The nanobody covered a largely hydrophobic surface of the cyanophage Pam3 baseplate plug gp18 domain-containing protein, where a short helix near the C terminus met neighbouring loops and strands. All structures and outcomes described here were computed predictions, untested by experiment.

The target sequence was: MQSKKRLDGERMEAIKFNDANDIVTKVVLDNVQYRIRLTWNAVGEFWTLHLWDNDKKPLCCNLKIVPNFPLLMNHHRPGIPSGELIVLTDLEKITRSSFSNGAASLIYVTEAEFYGETV

The starting nanobody was: ELQLVESGGGLVQAGGSLTVSCAASGSMNQIYRMGWSRQAPGKERELVAEIKMPDRTVYADTVKGRFTISRDNAKNTLYLQMNSLKPEDTAMYYCAATLLKDIFRKEYTYWGQGTQVTVSG

The two are predicted to dock like this:
């Protein structure tokens, strides 16, 4: 039961969102609470992600979601989680329904897992 | 589907230098880690050098200080600059990669067909 969406068959949990064009959810990343906002741009046909602290202070804005790309890689500074937010998918293009139908999953990868040495 | 094509192998004298290249059929921003492995006749394949996103490099002890891995994202090409070559560096050199979508895989998932490097003397 615990081995879905994992490297090496180990468990990794997707961050869950309601099926809507504009969604805010609370998440815990590295034992710190944040808020993630996902917005669907119907004209451009893409999702954007915004990261806020728990007090709704913006930390990163307007991160365009690109398949299988670390969204925080160019934004690390104090206050930002040290790991990476990644939307994992086999799709070439993420659609409005890709999160709700399970074709794409938003995953947090810790600093050790993403940037750490494999010793 | 990602394809990797190596080139630049050949015959070189001991103490010489050679650069091998690996052209990727897709954008480098989809590749989490990429590297060079080599296999000499009768030996197991061994990792020589690896570059991992964003630009972290690891080298086998036997090549440290002599070999340099690098990449050109605009050309979708990985390089291995080999200096101070020794006869024991003679091997088939393979380019390999793991995509970001396979980020938790321990093994490389895409491999080229290799380019031969022969060091004489």
């Amino acid at each position: 039961m615990q081995s879905k969406k994992r490297l090496d068959g180990e468990r990794m949990e997707a961050i869950k969102f309601n099926d809507a064009n504009d969604i805010v959810t609370k998440v815990v990343l590295d034992n710190v609470q944040y808020r993630i906002r996902l917005t669907w741009n119907a004209v451009g046909e893409f999702w954007t992600l915004h990261l806020w602290d728990n007090d709704k202070k913006p930390l990163c804005c307007n991160l365009k979601i690109v398949p299988n790309f670390p969204l925080l890689m160019n934004h690390h500074r104090p206050g930002i989680p040290s790991g990476e937010l990644i939307v994992l998918t086999d799709l070439e293009k993420i659609t409005r329904s890709s999160f709700s139908n399970g074709a794409a999953s938003l995953i947090y990868v810790t600093e050790a897992e993403f940037y750490g040495e494999t010793v | 589907e990602l394809q990797l094509v190596e080139s630049g192998g050949g015959l070189v004298q001991a103490g010489g230098s050679l650069t091998v290249s690996c052209a990727a059929s897709g954008s480098m921003n989809q590749i989490y880690r990429m590297g060079w492995s080599r296999q000499a006749p009768g030996k197991e394949r061994e990792l020589v050098a690896e570059i991992k996103m964003p630009d972290r490099t690891v080298y086998a002890d036997t090549v440290k200080g002599r070999f340099t891995i690098s990449r050109d994202n605009a050309k979708n090409t990985l390089y291995l600059q080999m200096n101070s070559l020794k006869p024991e560096d003679t091997a088939m050199y393979y380019c390999a990669a793991t995509l970001l979508k396979d980020i938790f895989r321990k093994e490389y998932t895409y491999w080229g067909q290799g380019t031969q490097v022969t060091v004489s003397g």

Residues were numbered sequentially along each chain, not by an antibody scheme. In the starting complex, binder residues Y32 in CDR1, M53 in CDR2, and L100 and I103 in CDR3 surrounded target F114. Each variant was compared with its parent, the best design up to that point.

Applied to the parent, K to H at position 106 was predicted to be roughly neutral for binding. This CDR3 lysine had no steady target contact, and histidine only grazed target L7, so there was probably little to gain or lose. The parent was kept.

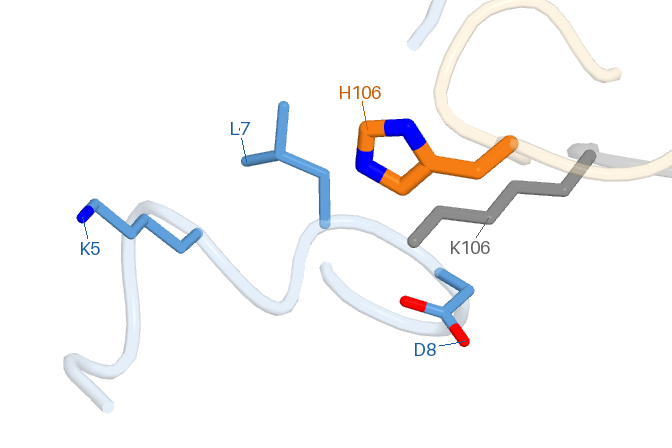
K (gray) to H (orange) at position 106, with target K5, L7 and D8 (blue). Here and below, any dashes link polar atoms that lie close in one sampled model; the text follows the consensus of the predictions, so the two can differ.

The variant with K to T at position 101 was compared with the parent, and its predicted binding was worse. In CDR3, lysine had rested against target N68 and formed a salt bridge with D90. Short, uncharged threonine only brushed target N68, L88 and T89, suggesting that reach or charge mattered.

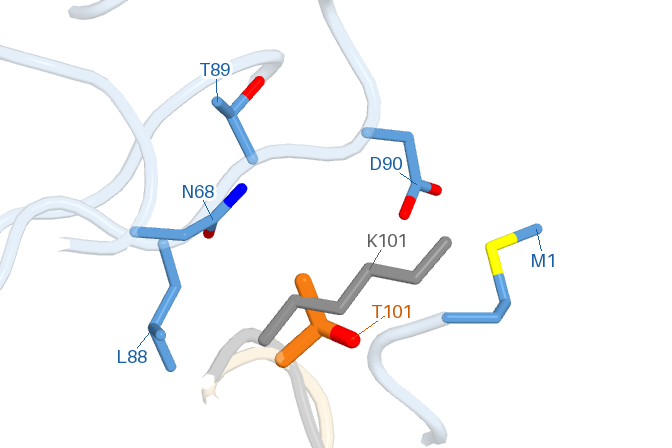
K to T at position 101, with target N68, L88, T89 and D90.

Our model estimated that M to E at position 53 diminished binding. The CDR2 methionine had packed against target P70, M73 and F114, whereas glutamate met target M12 in a different pose. The hydrophobic patch probably could not repay the cost of stripping water from a carboxylate.

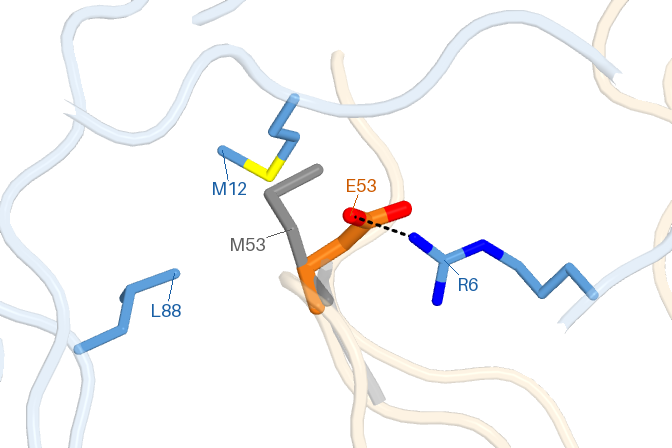
M to E at position 53, with the parent laid onto the new pose beside target R6, M12 and L88.

Swapped into the parent, F to P at position 104 impaired predicted binding. The CDR3 phenylalanine had touched target L7, M12, V109 and E113; proline touched M12 and L88. Its short ring and constrained backbone may have fitted poorly, outweighing new contacts from binder R33 and V58 to the target's tail.

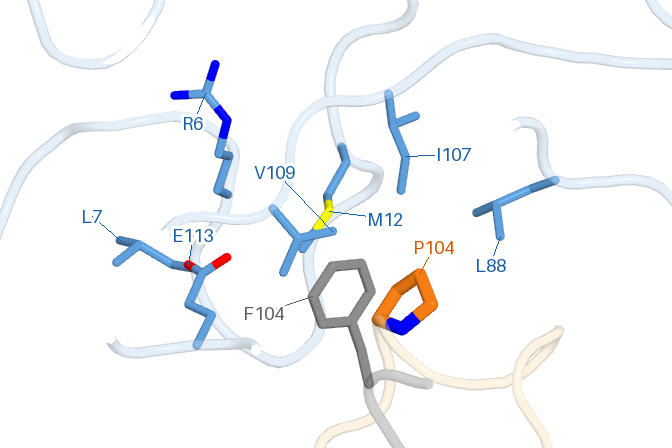
F to P at position 104, with target L7, M12, L88, V109 and E113.

Applied to the parent, L to D at position 100 was predicted to strongly disfavor binding. This CDR3 leucine had nestled among target N68, F69, P70 and F114. The aspartate variant could not be placed reliably, plausibly because a charge was unwelcome among those nonpolar rings.

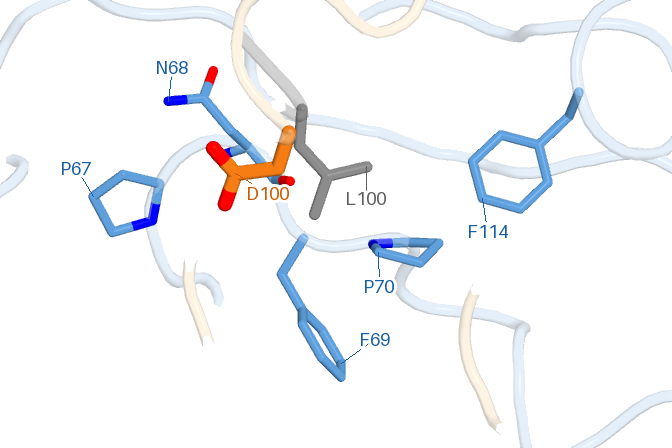
L to D at position 100, with target N68, F69, P70 and F114.

The variant with L to H at position 100 was judged worse than the parent in predicted binding. Histidine hydrogen-bonded to the backbone of target N68 and traded contact with F69 for I86, while binder M53 lost target P70 and F114. The polar ring apparently disturbed neighbouring packing more than its hydrogen bond helped.

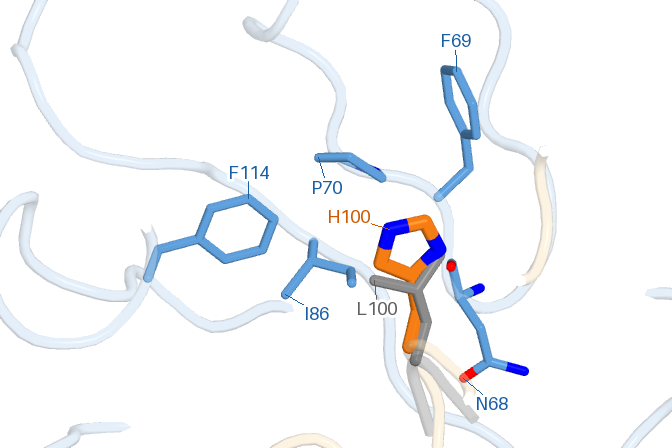
L to H at position 100, with target N68, F69, P70, I86 and F114.

Our model estimated that R to Y at position 56 weakened binding. The CDR2 arginine had scarcely reached target Y115, whereas tyrosine packed against it, and binder F104 gained target I107. These added contacts did not explain the decline.

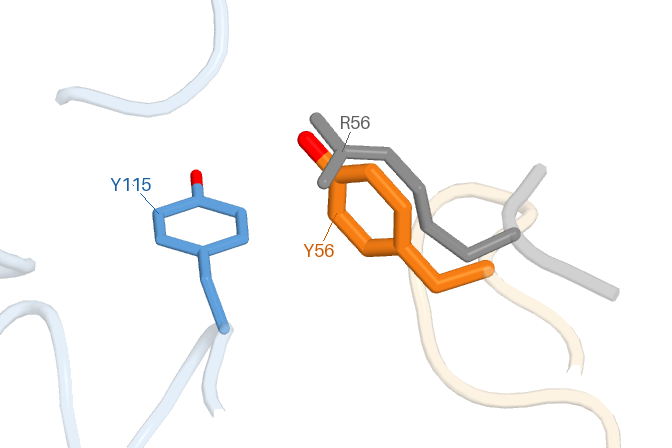
R to Y at position 56, with target Y115.

Swapped into the parent, I to E at position 103 severely impaired predicted binding. The CDR3 isoleucine had lain against target F114, and no dependable pose emerged with glutamate. Once again, an acid seemed a poor partner for that aromatic ring.

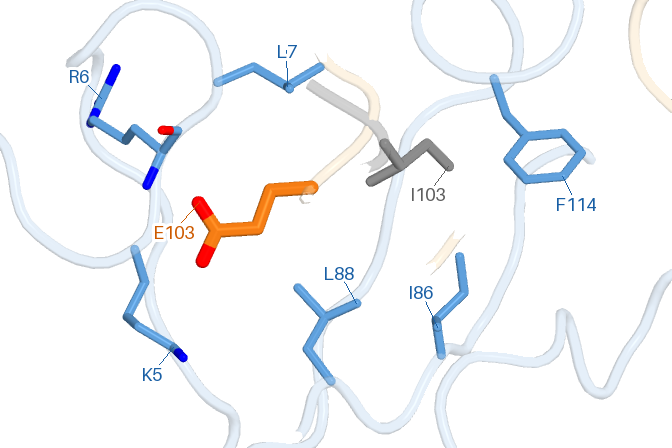
I to E at position 103, with the variant laid onto the parent's pose beside target I86, L88 and F114.

Applied to the parent, K to H at position 101 was predicted to disfavor binding. The variant's placement was uncertain, leaving its contacts unknown. Histidine, shorter and mostly neutral, probably could not reproduce lysine's packing against target N68 and salt bridge to D90.

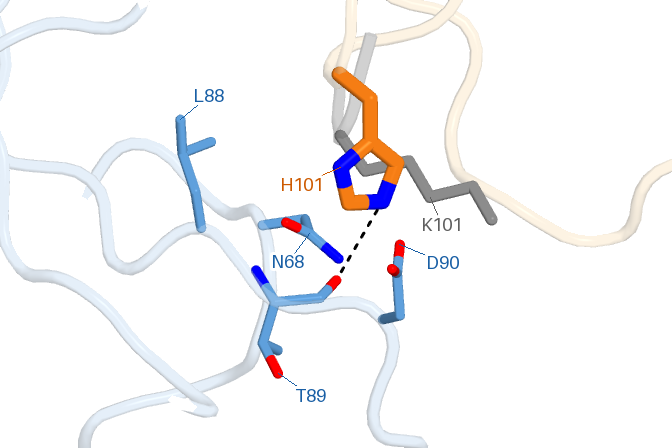
K to H at position 101, with target N68, L88, T89 and D90.

The variant with F to L at position 104 was compared with the parent, and its predicted binding was better. Leucine kept target M12 and exchanged L7, V109 and E113 for the strand residues L88 and I107. Its flexible, branched side chain may have fitted this hydrophobic surface better than either ring had. This variant became the parent.

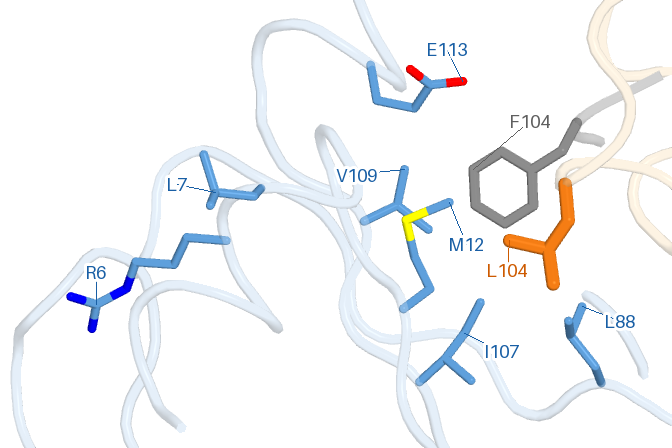
F to L at position 104, with target M12, L88, I107 and V109.

Our model estimated that K to T at position 52 greatly diminished binding. The CDR2 lysine had hydrogen-bonded to the backbone of target F114 and G116. Threonine merely skimmed F114 and was presumably too short to reach the carbonyls at the end of the helix.

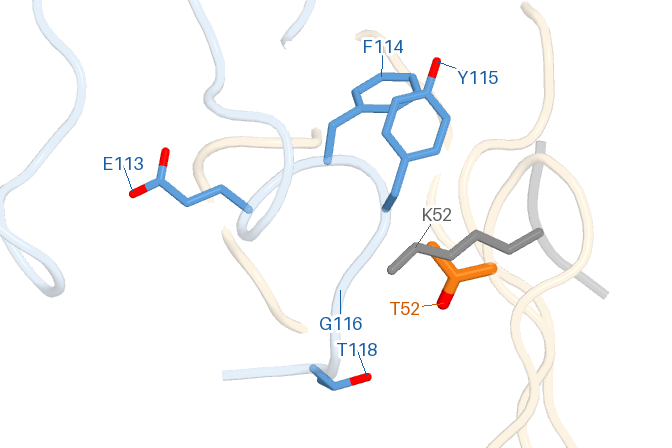
K to T at position 52, with target E113, F114, Y115 and G116.

Swapped into the parent, Y to H at position 32 boosted predicted binding. In CDR1, histidine retained tyrosine's packing and backbone hydrogen bond with target F114, though not its bond to E113. Binder K52 lost its bond to F114, but binder P54 gained target M73 and binder I103 gained target V109. The smaller ring may have allowed closer seating, and the substitution was carried forward.

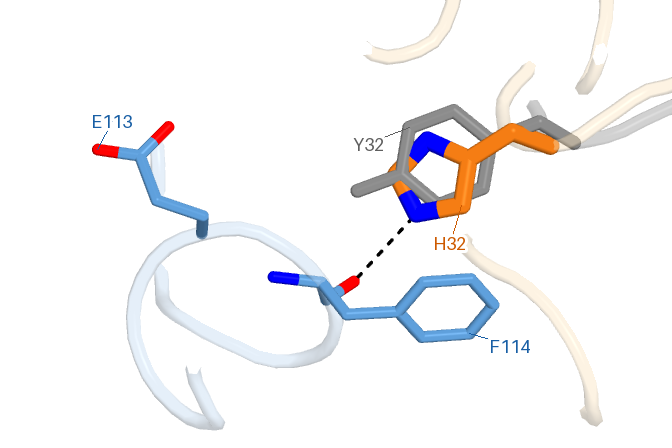
Y to H at position 32, with target E113 and F114.

Applied to the parent, P to N at position 54 was predicted to disfavor binding. The CDR2 proline had contacted target M73 and Y115; asparagine kept only Y115. Binder I103 also lost target V109, although binder R33 gained a hydrogen bond to target T118. A polar side chain here may have loosened the packing.

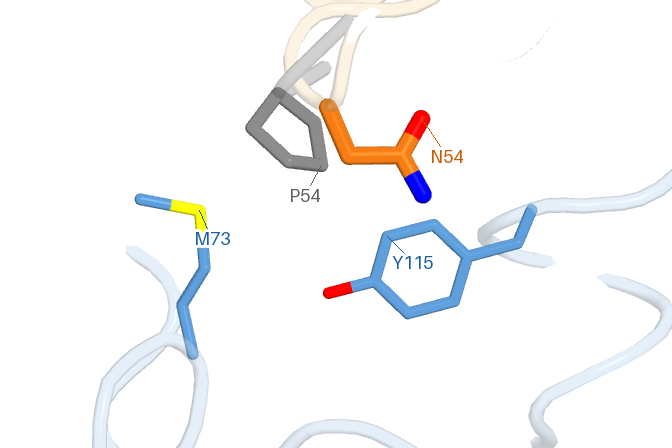
P to N at position 54, with target M73 and Y115.

The variant with L to Y at position 100 was judged worse than the parent in predicted binding. Tyrosine kept target F69, P70 and F114 but lost N68. Binder M53, P54 and K101 also parted from target P70, M73 and D90, respectively, suggesting that the bulky ring displaced its neighbours.

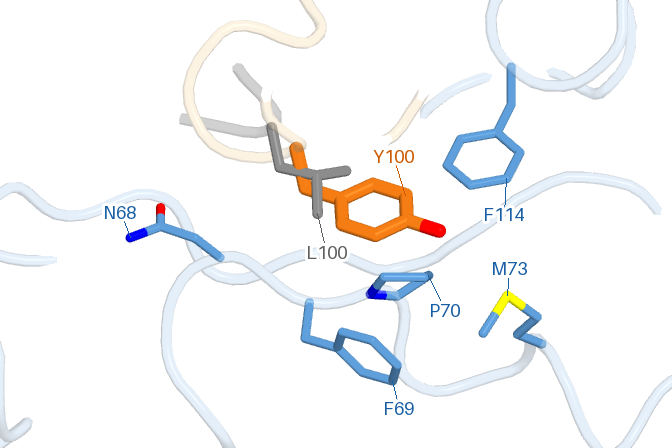
L to Y at position 100, with target N68, F69, P70, M73 and F114.

Our model estimated that P to G at position 54 boosted binding. Glycine gave up target M73 and hardly touched Y115, but nearby binder R56 gained packing and a salt bridge with target E111. Binder K52 shifted its backbone hydrogen bond from target G116 to E113. Glycine may have let CDR2 bend in a way that proline and asparagine did not, outweighing the lost links from binder E50 to target T118 and from binder K101 to target D90. This variant became the parent.

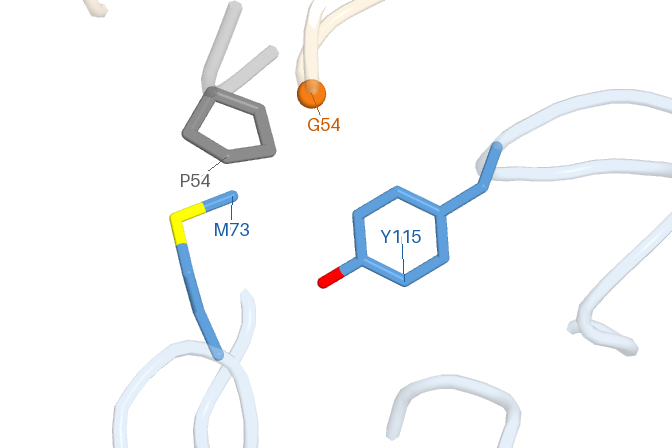
P to G at position 54, with target M73 and Y115.

Swapped into the parent, H to F at position 32 severely impaired predicted binding. Phenylalanine still lay against target F114 but, unlike histidine or tyrosine, could not hydrogen-bond to its backbone. Binder R56 lost its hold on target E111 and G116, while binder R33 and E50 bonded to target T118. The hydrogen bond from position 32 had probably helped align the interface, and the parent was kept.

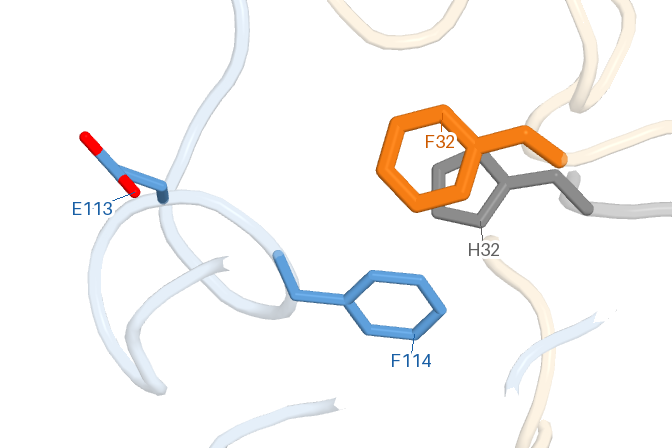
H to F at position 32, with target E113 and F114.

The best design combined F to L at position 104, Y to H at position 32 and P to G at position 54. Its interface was modelled with confidence, and it was predicted to bind far better than the starting nanobody.

Its sequence was: ELQLVESGGGLVQAGGSLTVSCAASGSMNQIHRMGWSRQAPGKERELVAEIKMGDRTVYADTVKGRFTISRDNAKNTLYLQMNSLKPEDTAMYYCAATLLKDILRKEYTYWGQGTQVTVSG

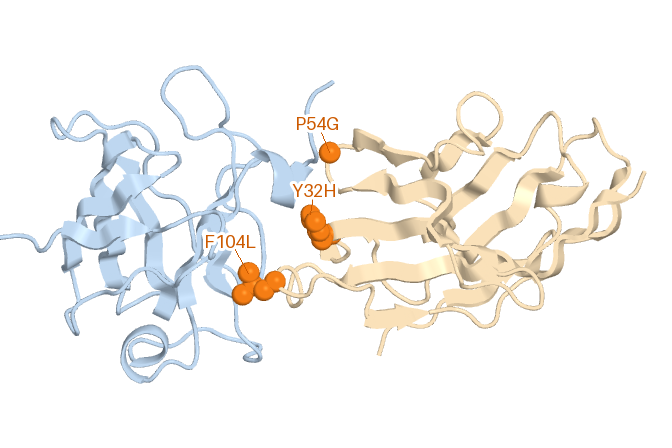
The final complex, with the target pale blue, the binder pale orange and the substituted side chains as orange spheres.

Overall, the predictions favored a nonpolar collar of binder M53, L100 and I103 around target F114, with binder L104 against target M12, L88 and I107. They also favored polar anchors along the target helix: a compact hydrogen-bonding ring at binder position 32, a long lysine at 52, and an arginine at 56 that reached target E111 once position 54 was glycine. Lysine was preferred at 101, although its salt bridge was absent from the best design. The predictions disfavored acids in the collar, histidine or tyrosine at 100, proline at 104, asparagine at 54, tyrosine at 56, and side chains at 32 or 52 unable to bond to the target backbone.